Interviewer: One arginine reaches from a strand into a site otherwise built of helices and loops. It belongs to our target, phosphoglycerate mutase from Alphaproteobacteria: MTVVHLVRHTAVAAHWAGRCYGQSDVGLSRDGRAAARALAPRIAALGARRLYVSPLRRARFLAGLVLREAAGAGLVIEPRLAECHFGGWEGQSWDAIYAASGDAMLGLVTAPETFRPGGHGEATFTLRDRALAWFEEAVRGADGPVVAVCHGGPIAAIRGTLAGAPVVDWPGLVPKVGEIVSLEVLST

The starting minibinder, our first parent, has 68 residues: MDFKKEVKNFFISLGLSEEEAEELAERFLFNFRFFERNGYKFPSDEAKLEKLLEFGKVIFEYLEKQKR

Computed backbone of the complex, before any changes:
């Protein structure tokens, strides 16, 4: 039995609220940094010897705080935990994306193998496959709890796949910012 | 506004039974919280309902197609 804790970074800079940011390397708001400082001791108390983190700075800020609290823990930057690449949508408000795309934007969940957001972004199943590859590797090699700080997309994809949920239901599995999603996994 | 009632009634108008429409409305509203969780604020209840019904129709038609 392995416990995996998936943590969504805290709130991003206020001028990005309601915008698509994907792999754009946006930072945290003042409130997001304060929330990260409050959250870090709880994450450190989970007892992981290895802390995984998305390469994006909004995740790395929280992971850095956790590492300071968890003497002896190692930090692993994991590119497979980056947020979905949304291509040309990145930087636009969700309203502007809808105005330009209409209901075609639902291809993220209705055509998860082929629809590329913003034209050149990654399909939902590309995101899923890289997140699961990390997940399976991390569980296989685990010596105690696994902790990762990352994003809504990878967390929803992992949760949805483990639950056997249809992809159209994965958006509801996106956690709140700063939420710790804990999954009990049978180890191999 | 009672968004669940409005979405349920919309699905009934598309041909679902009351029970089917209730289940799909609950499922769809659960997924729609995605926007709030990413910091999007709708300017009004009417704007939110409009988008709910637009996306709800597409998801309904997709799910009907999968049954074939």
């Amino acid at each position: 039995m392995t416990v995996v804790h998936l943590v969504r970074h805290t709130a991003v800079a206020a001028h990005w609220a309601g915008r698509c940011y994907g792999q754009s390397d946006v930072g945290l708001s003042r409130d997001g940094r304060a929330a990260a400082r409050a959250l870090a001791p709880r994450i450190a108390a989970l007892g992981a010897r290895r802390l995984y983190v998305s390469p994006l700075r909004r995740a790395r800020f929280l992971a850095g705080l956790v590492l300071r609290e968890a003497a002896g823990a190692g930090l692993v930057i994991e590119p497979r935990l980056a947020e979905c690449h949304f291509g040309g949508w990145e930087g636009q408000s969700w309203d502007a994306i809808y105005a330009a795309s209409g209901d075609a934007m639902l291809g993220l969940v209705t055509a998860p193998e082929t629809f590329r957001p913003g034209g050149h972004g990654e399909a939902t199943f590309t995101l899923r496959d890289r997140a699961l590859a990390w997940f399976e590797e991390a569980v296989r090699g685990a010596d105690g709890p696994v902790v990762a700080v990352c994003h809504g997309g990878p967390i929803a994809a992992i949760r949805g796949t483990l639950a056997g949920a249809p992809v159209v239901d994965w958006p509801g599995l996106v956690p709140k910012v700063g939420e710790i999603v804990s999954l009990e996994v049978l180890s191999t | 506004m009672d968004f669940k009632k409005e979405v349920k009634n919309f699905f009934i108008s598309l041909g679902l039974s009351e029970e089917e429409a209730e289940e799909l409305a609950e499922r769809f509203l659960f997924n729609f919280r995605f926007f709030e969780r990413n910091g999007y604020k709708f300017p009004s209840d009417e704007a939110k309902l409009e988008k709910l019904l637009e996306f709800g129709k597409v998801i309904f038609e997709y799910l009907e197609k999968q049954k074939r």

How are swaps in this binder judged?

Designer: Each step is compared with the parent, the best design so far. All structures and outcomes come from computer prediction, with nothing measured in a lab.

Interviewer: What does asparagine in place of Arg37 do?

Designer: It is predicted to be very damaging. Arg37, on the binder's second helix, hydrogen-bonds to target Arg8 and the Val174 backbone, and lies against Lys176 despite their like charges. Asparagine keeps only the Val174 bond.

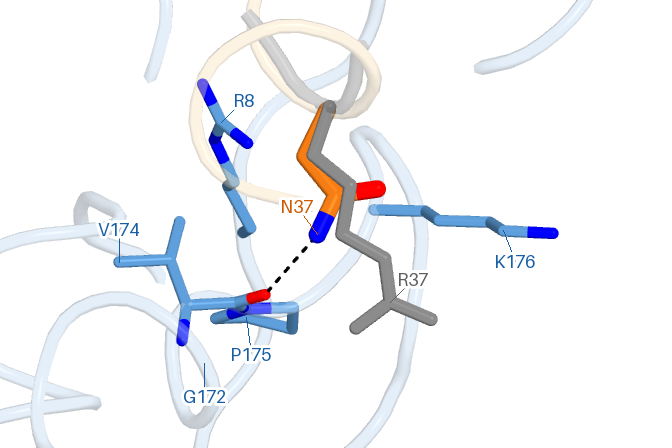
Asparagine (orange) in place of Arg37 (gray), with target Arg8, Val174 and Lys176 (blue). These views use one predicted model apiece and draw its polar contacts as dashes; the text goes by what most predictions agree on, which may be fewer bonds.

Interviewer: And lysine in place of Arg37?

Designer: That is predicted to be tolerated, with no gain, so the parent stays. Lysine keeps both bonds and reaches the target's Gly172 backbone, which binder Arg33 releases. A long, positive side chain probably suits these backbone oxygens.

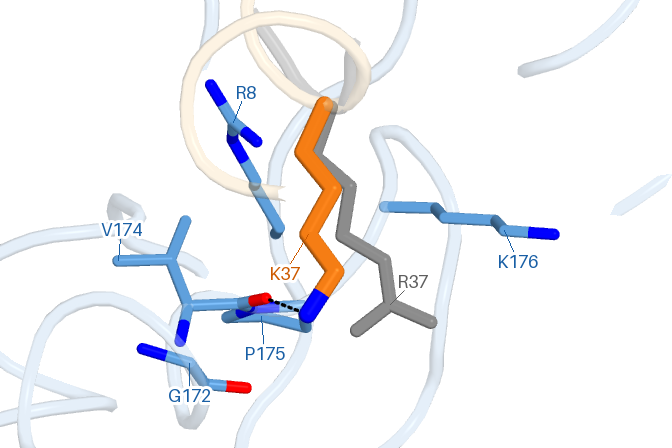
Lysine in place of Arg37, near target Arg8, Gly172 and Val174.

Interviewer: Tryptophan in place of Arg37, with glutamate in place of Ile59?

Designer: This is expected to be a much weaker binder. No reliable pose emerges. Bulk at 37 could be responsible, or a charge where Ile59 meets the target's greasy Leu106.

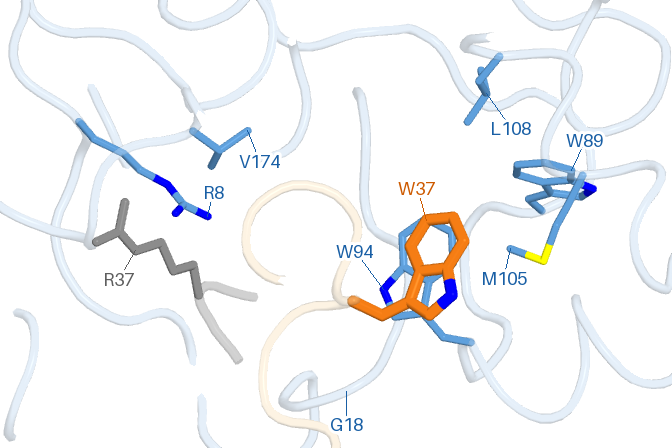
Tryptophan in place of Arg37, overlaid on the parent's pose, near target Arg8, Trp94 and Val174.

Interviewer: Glutamine in place of Arg37?

Designer: The swap is predicted to be damaging. Glutamine only grazes arginine's partners, perhaps for lack of reach, and binder Arg33 loses its bond to target Gly172.

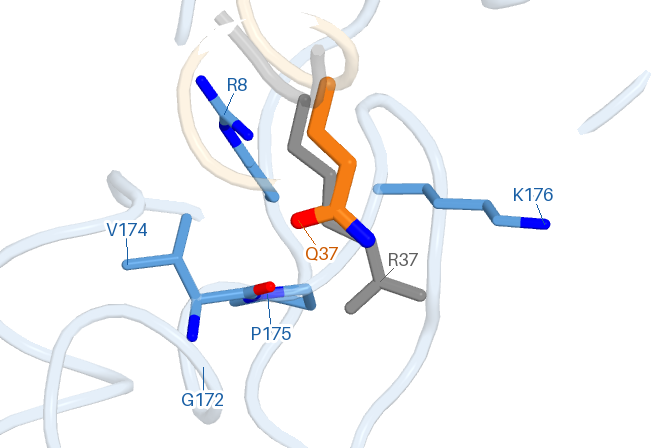
Glutamine in place of Arg37, near target Arg8, Val174 and Lys176.

Interviewer: What about phenylalanine in place of Arg37, isoleucine in place of Val58 and alanine in place of Leu63?

Designer: Together they are predicted to be very damaging. The binder's placement becomes uncertain, so contacts cannot tell us which swap is responsible.

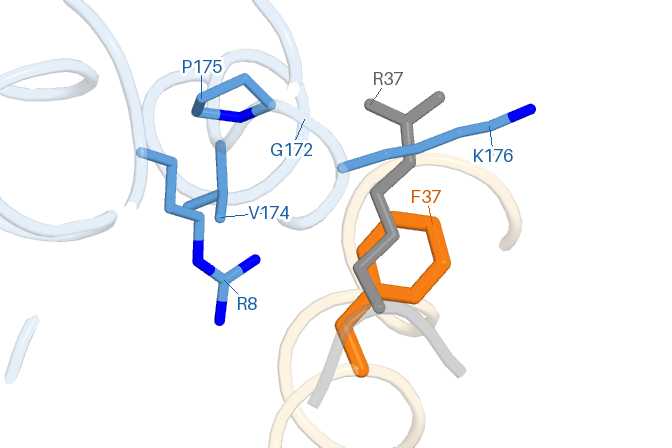
Phenylalanine in place of Arg37, with target Arg8, Val174 and Lys176.

Interviewer: Valine in place of Phe30, plus glutamate in place of Arg37?

Designer: That is expected to be a weaker binder. Phe30 covers target Gly172 and Leu173, whereas the smaller valine just brushes Gly172. Glutamate finds no lasting partner. Either loss could matter.

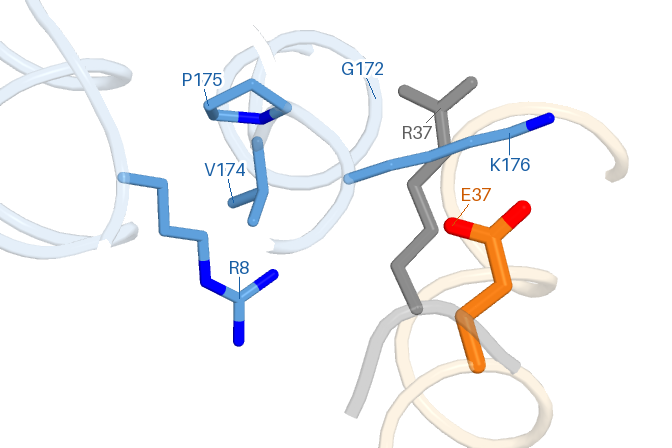
Glutamate in place of Arg37, with target Arg8, Val174 and Lys176.

Interviewer: Lysine in place of Asn31?

Designer: It is predicted to be highly damaging. Asn31, on the second helix, bonds to target Asp169 and the backbones of Val168 and Gly172. Lysine may be too long for that space, though there is no dependable pose to check.

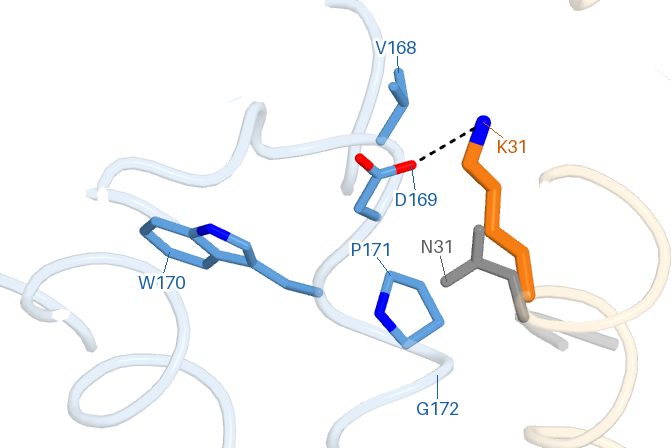
Lysine in place of Asn31, with target Val168, Asp169 and Gly172.

Interviewer: Methionine in place of Arg37, and serine in place of Glu54?

Designer: The pair is predicted to be damaging. Methionine makes no stable contact, and binder Asn38 loses its bond to target Arg8. Position 54 trades a bond to target Tyr98 for one to Asp103. New packing on target Trp94 and Met105 apparently fails to compensate.

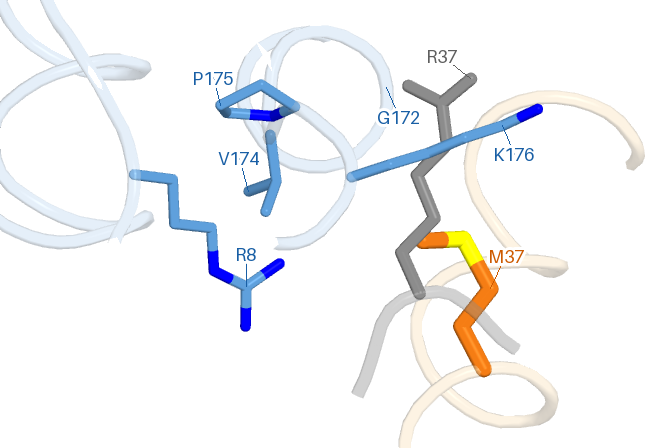
Methionine in place of Arg37, with target Arg8, Val174 and Lys176.

Interviewer: Arginine in place of Phe55?

Designer: The result is expected to be a far weaker binder. Phe55, on the third helix, nestles against target Tyr98, Met105 and Leu106. Arginine keeps Tyr98 and bonds to the Gly102 backbone, but abandons the other two, suggesting this patch needs a hydrophobic partner.

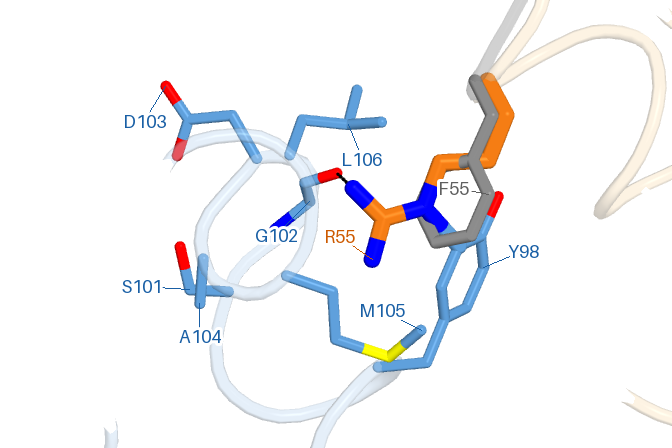
Arginine in place of Phe55, near target Tyr98, Gly102, Met105 and Leu106.

Interviewer: Leucine in place of Ile59?

Designer: It is predicted to be damaging. This third-helix position shifts from target Leu106 to Val168. The side chains differ only in branching, so losing Leu106 may be the cost.

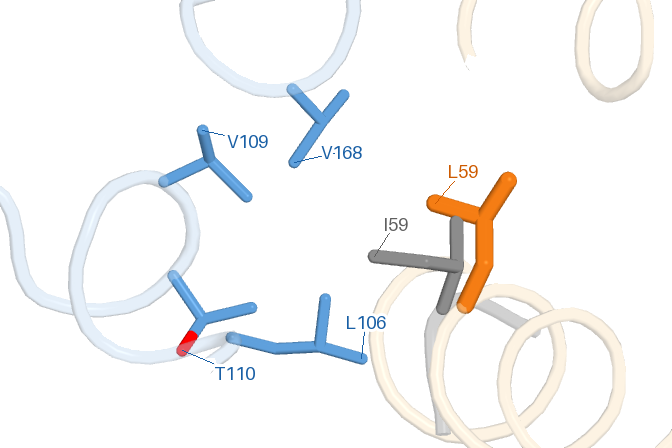
Leucine in place of Ile59, near target Leu106 and Val168.

Interviewer: Serine in place of Asn31, with arginine in place of Glu54?

Designer: This is expected to be a stronger binder, and it becomes the parent. Serine keeps only the bond to the target's Val168 backbone. Arg54 exchanges glutamate's bond to target Tyr98 for a salt bridge with Asp103. That charge pairing plausibly helps, but neither swap is tested alone.

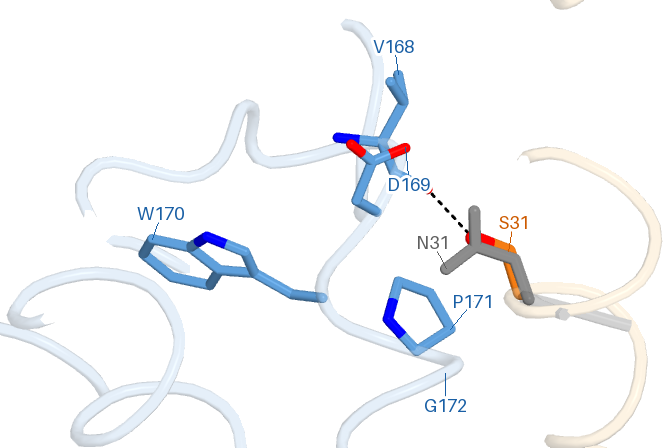
Serine in place of Asn31, near target Val168, Asp169 and Gly172.

Interviewer: On that parent, glutamate in place of Arg37 by itself?

Designer: It is predicted to be very damaging. Glutamate merely skims target Val174, and binder positions 37 and 38 both lose their bonds to target Arg8. Backbone oxygens may repel the acid despite the positive residues nearby.

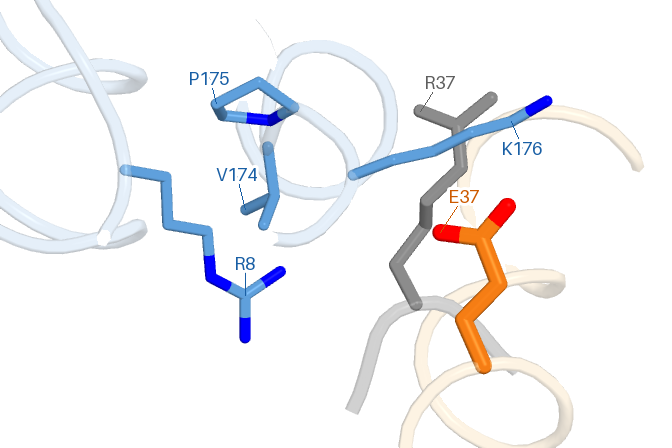
Glutamate in place of Arg37, near target Arg8, Val174 and Lys176.

Interviewer: Methionine in place of Lys51?

Designer: That is predicted to be advantageous, and is carried forward. This third-helix position gives up a salt bridge with target Asp95 but still rests on Tyr98. Binder Arg54 and Phe55 gain packing on target Gly102 and Asp103, respectively. An uncharged chain may suit the tyrosine ring better.

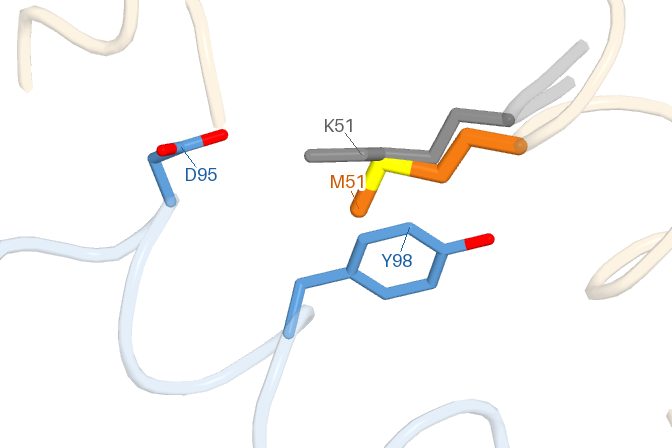
Methionine in place of Lys51, near target Asp95 and Tyr98.

Interviewer: What does leucine in place of Ile59 do now?

Designer: Here it is predicted to be tolerated, though the parent keeps isoleucine. This time leucine stays on target Leu106, which supports the idea that this contact matters.

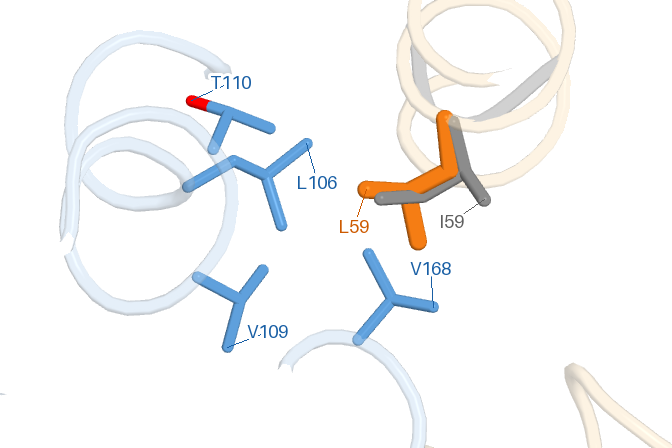
Leucine in place of Ile59, with target Leu106, Val109 and Val168.

Interviewer: Asparagine in place of Arg37, with serine in place of Asn38?

Designer: The pair is predicted to be tolerated, leaving the parent unchanged. Asn37 has no persistent contact, and position 38 trades target Arg8 for a backbone-to-backbone bond with Gly18. Binder Ser31 also gains a bond to the target's Asp169 backbone. These may offset the missing arginine, but the parent has changed since the first step, so Ser38 cannot take sole credit.

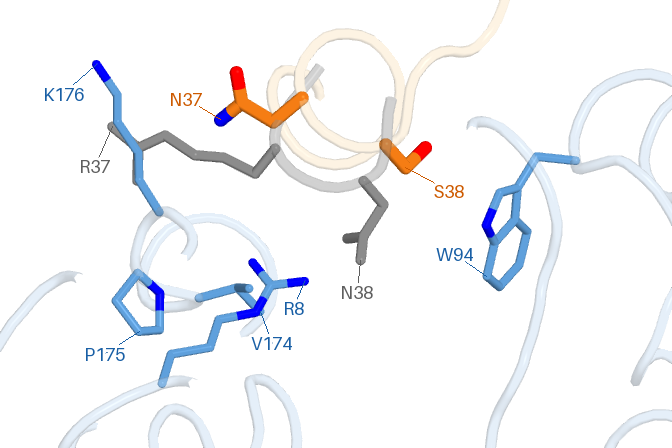
Serine in place of Asn38 and asparagine in place of Arg37, near target Arg8, Trp94 and Val174.

Interviewer: Tryptophan in place of Phe30, and lysine in place of Tyr62?

Designer: That is expected to be a much weaker binder. They gain bonds to the target backbone at Gly172 and Thr110, but lose packing on Leu173 and Val168, respectively. Binder Phe34 also leaves target Val174. The new bonds seem a poor exchange for hydrophobic contact.

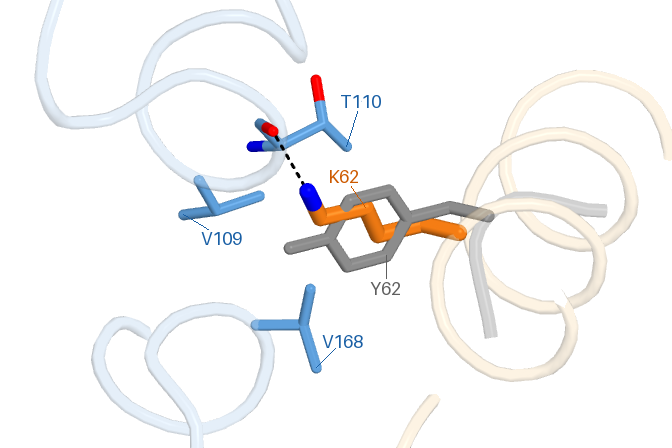
Lysine in place of Tyr62, near target Val109, Thr110 and Val168.

Interviewer: Tryptophan in place of Phe34, isoleucine in place of Lys41 and lysine in place of Pro43?

Designer: The combination is predicted to be advantageous, and all three are kept. Trp34, on the second helix, meets target Trp94, Pro171 and Val174 as phenylalanine does, while binder Arg33 gains packing on target Gly172. In the binder's loop, Ile41 has no steady partner and Lys43 hardly reaches target Asp95. The larger ring may fill its space better, but its contribution isn't isolated.

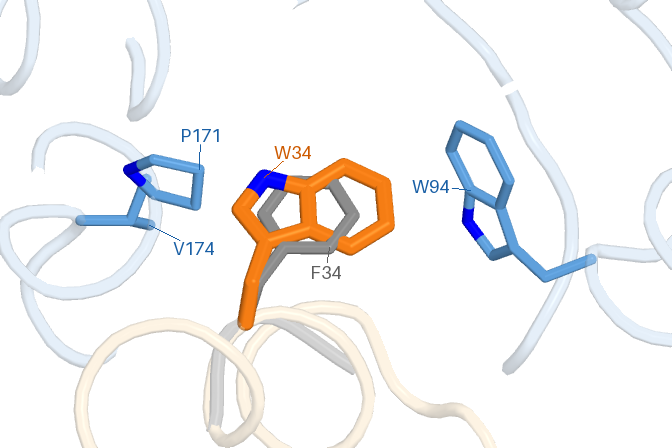
Tryptophan in place of Phe34, near target Trp94, Pro171 and Val174.

Interviewer: Which design is best overall?

Designer: That one, carrying Ser31, Trp34, Ile41, Lys43, Met51 and Arg54. Its interface is confidently modelled, and it is expected to be a far stronger binder than the start: MDFKKEVKNFFISLGLSEEEAEELAERFLFSFRWFERNGYIFKSDEAKLEMLLRFGKVIFEYLEKQKR

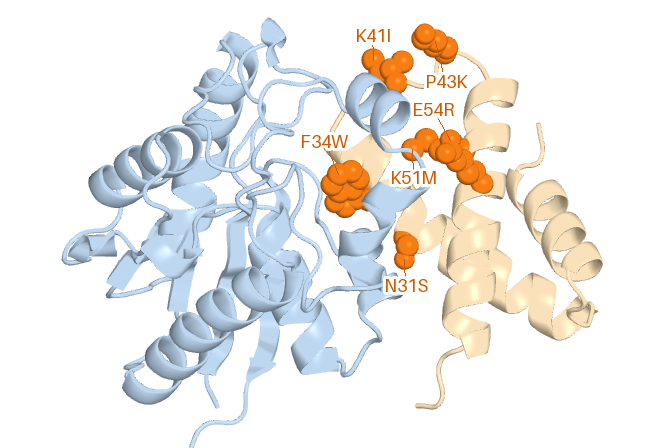
The final complex, with the target pale blue, the binder pale orange and changed side chains as orange spheres.

Interviewer: So what does this target want from a binder?

Designer: The predictions favor hydrophobic packing edged with hydrogen bonds. On the binder's third helix, that means an aromatic ring at 55 against target Tyr98, Met105 and Leu106, a branched hydrophobe at 59 reaching Leu106, and methionine over lysine at 51. Aromatics at binder positions 30, 34 and 62 also appear favored, though that evidence comes from combined swaps.

They favor a small polar residue at 31, with serine best when paired with arginine at 54. That arginine ends up packing on target Tyr98 and Gly102, so its salt bridge may be dispensable. Position 37 prefers arginine or lysine, which bond to the target backbone, although asparagine is tolerated alongside Ser38 in a later parent.

The predictions argue against acidic or hydrophobic residues at 37, lysine at 31, and trading the rings at 55 or 62 for charged side chains.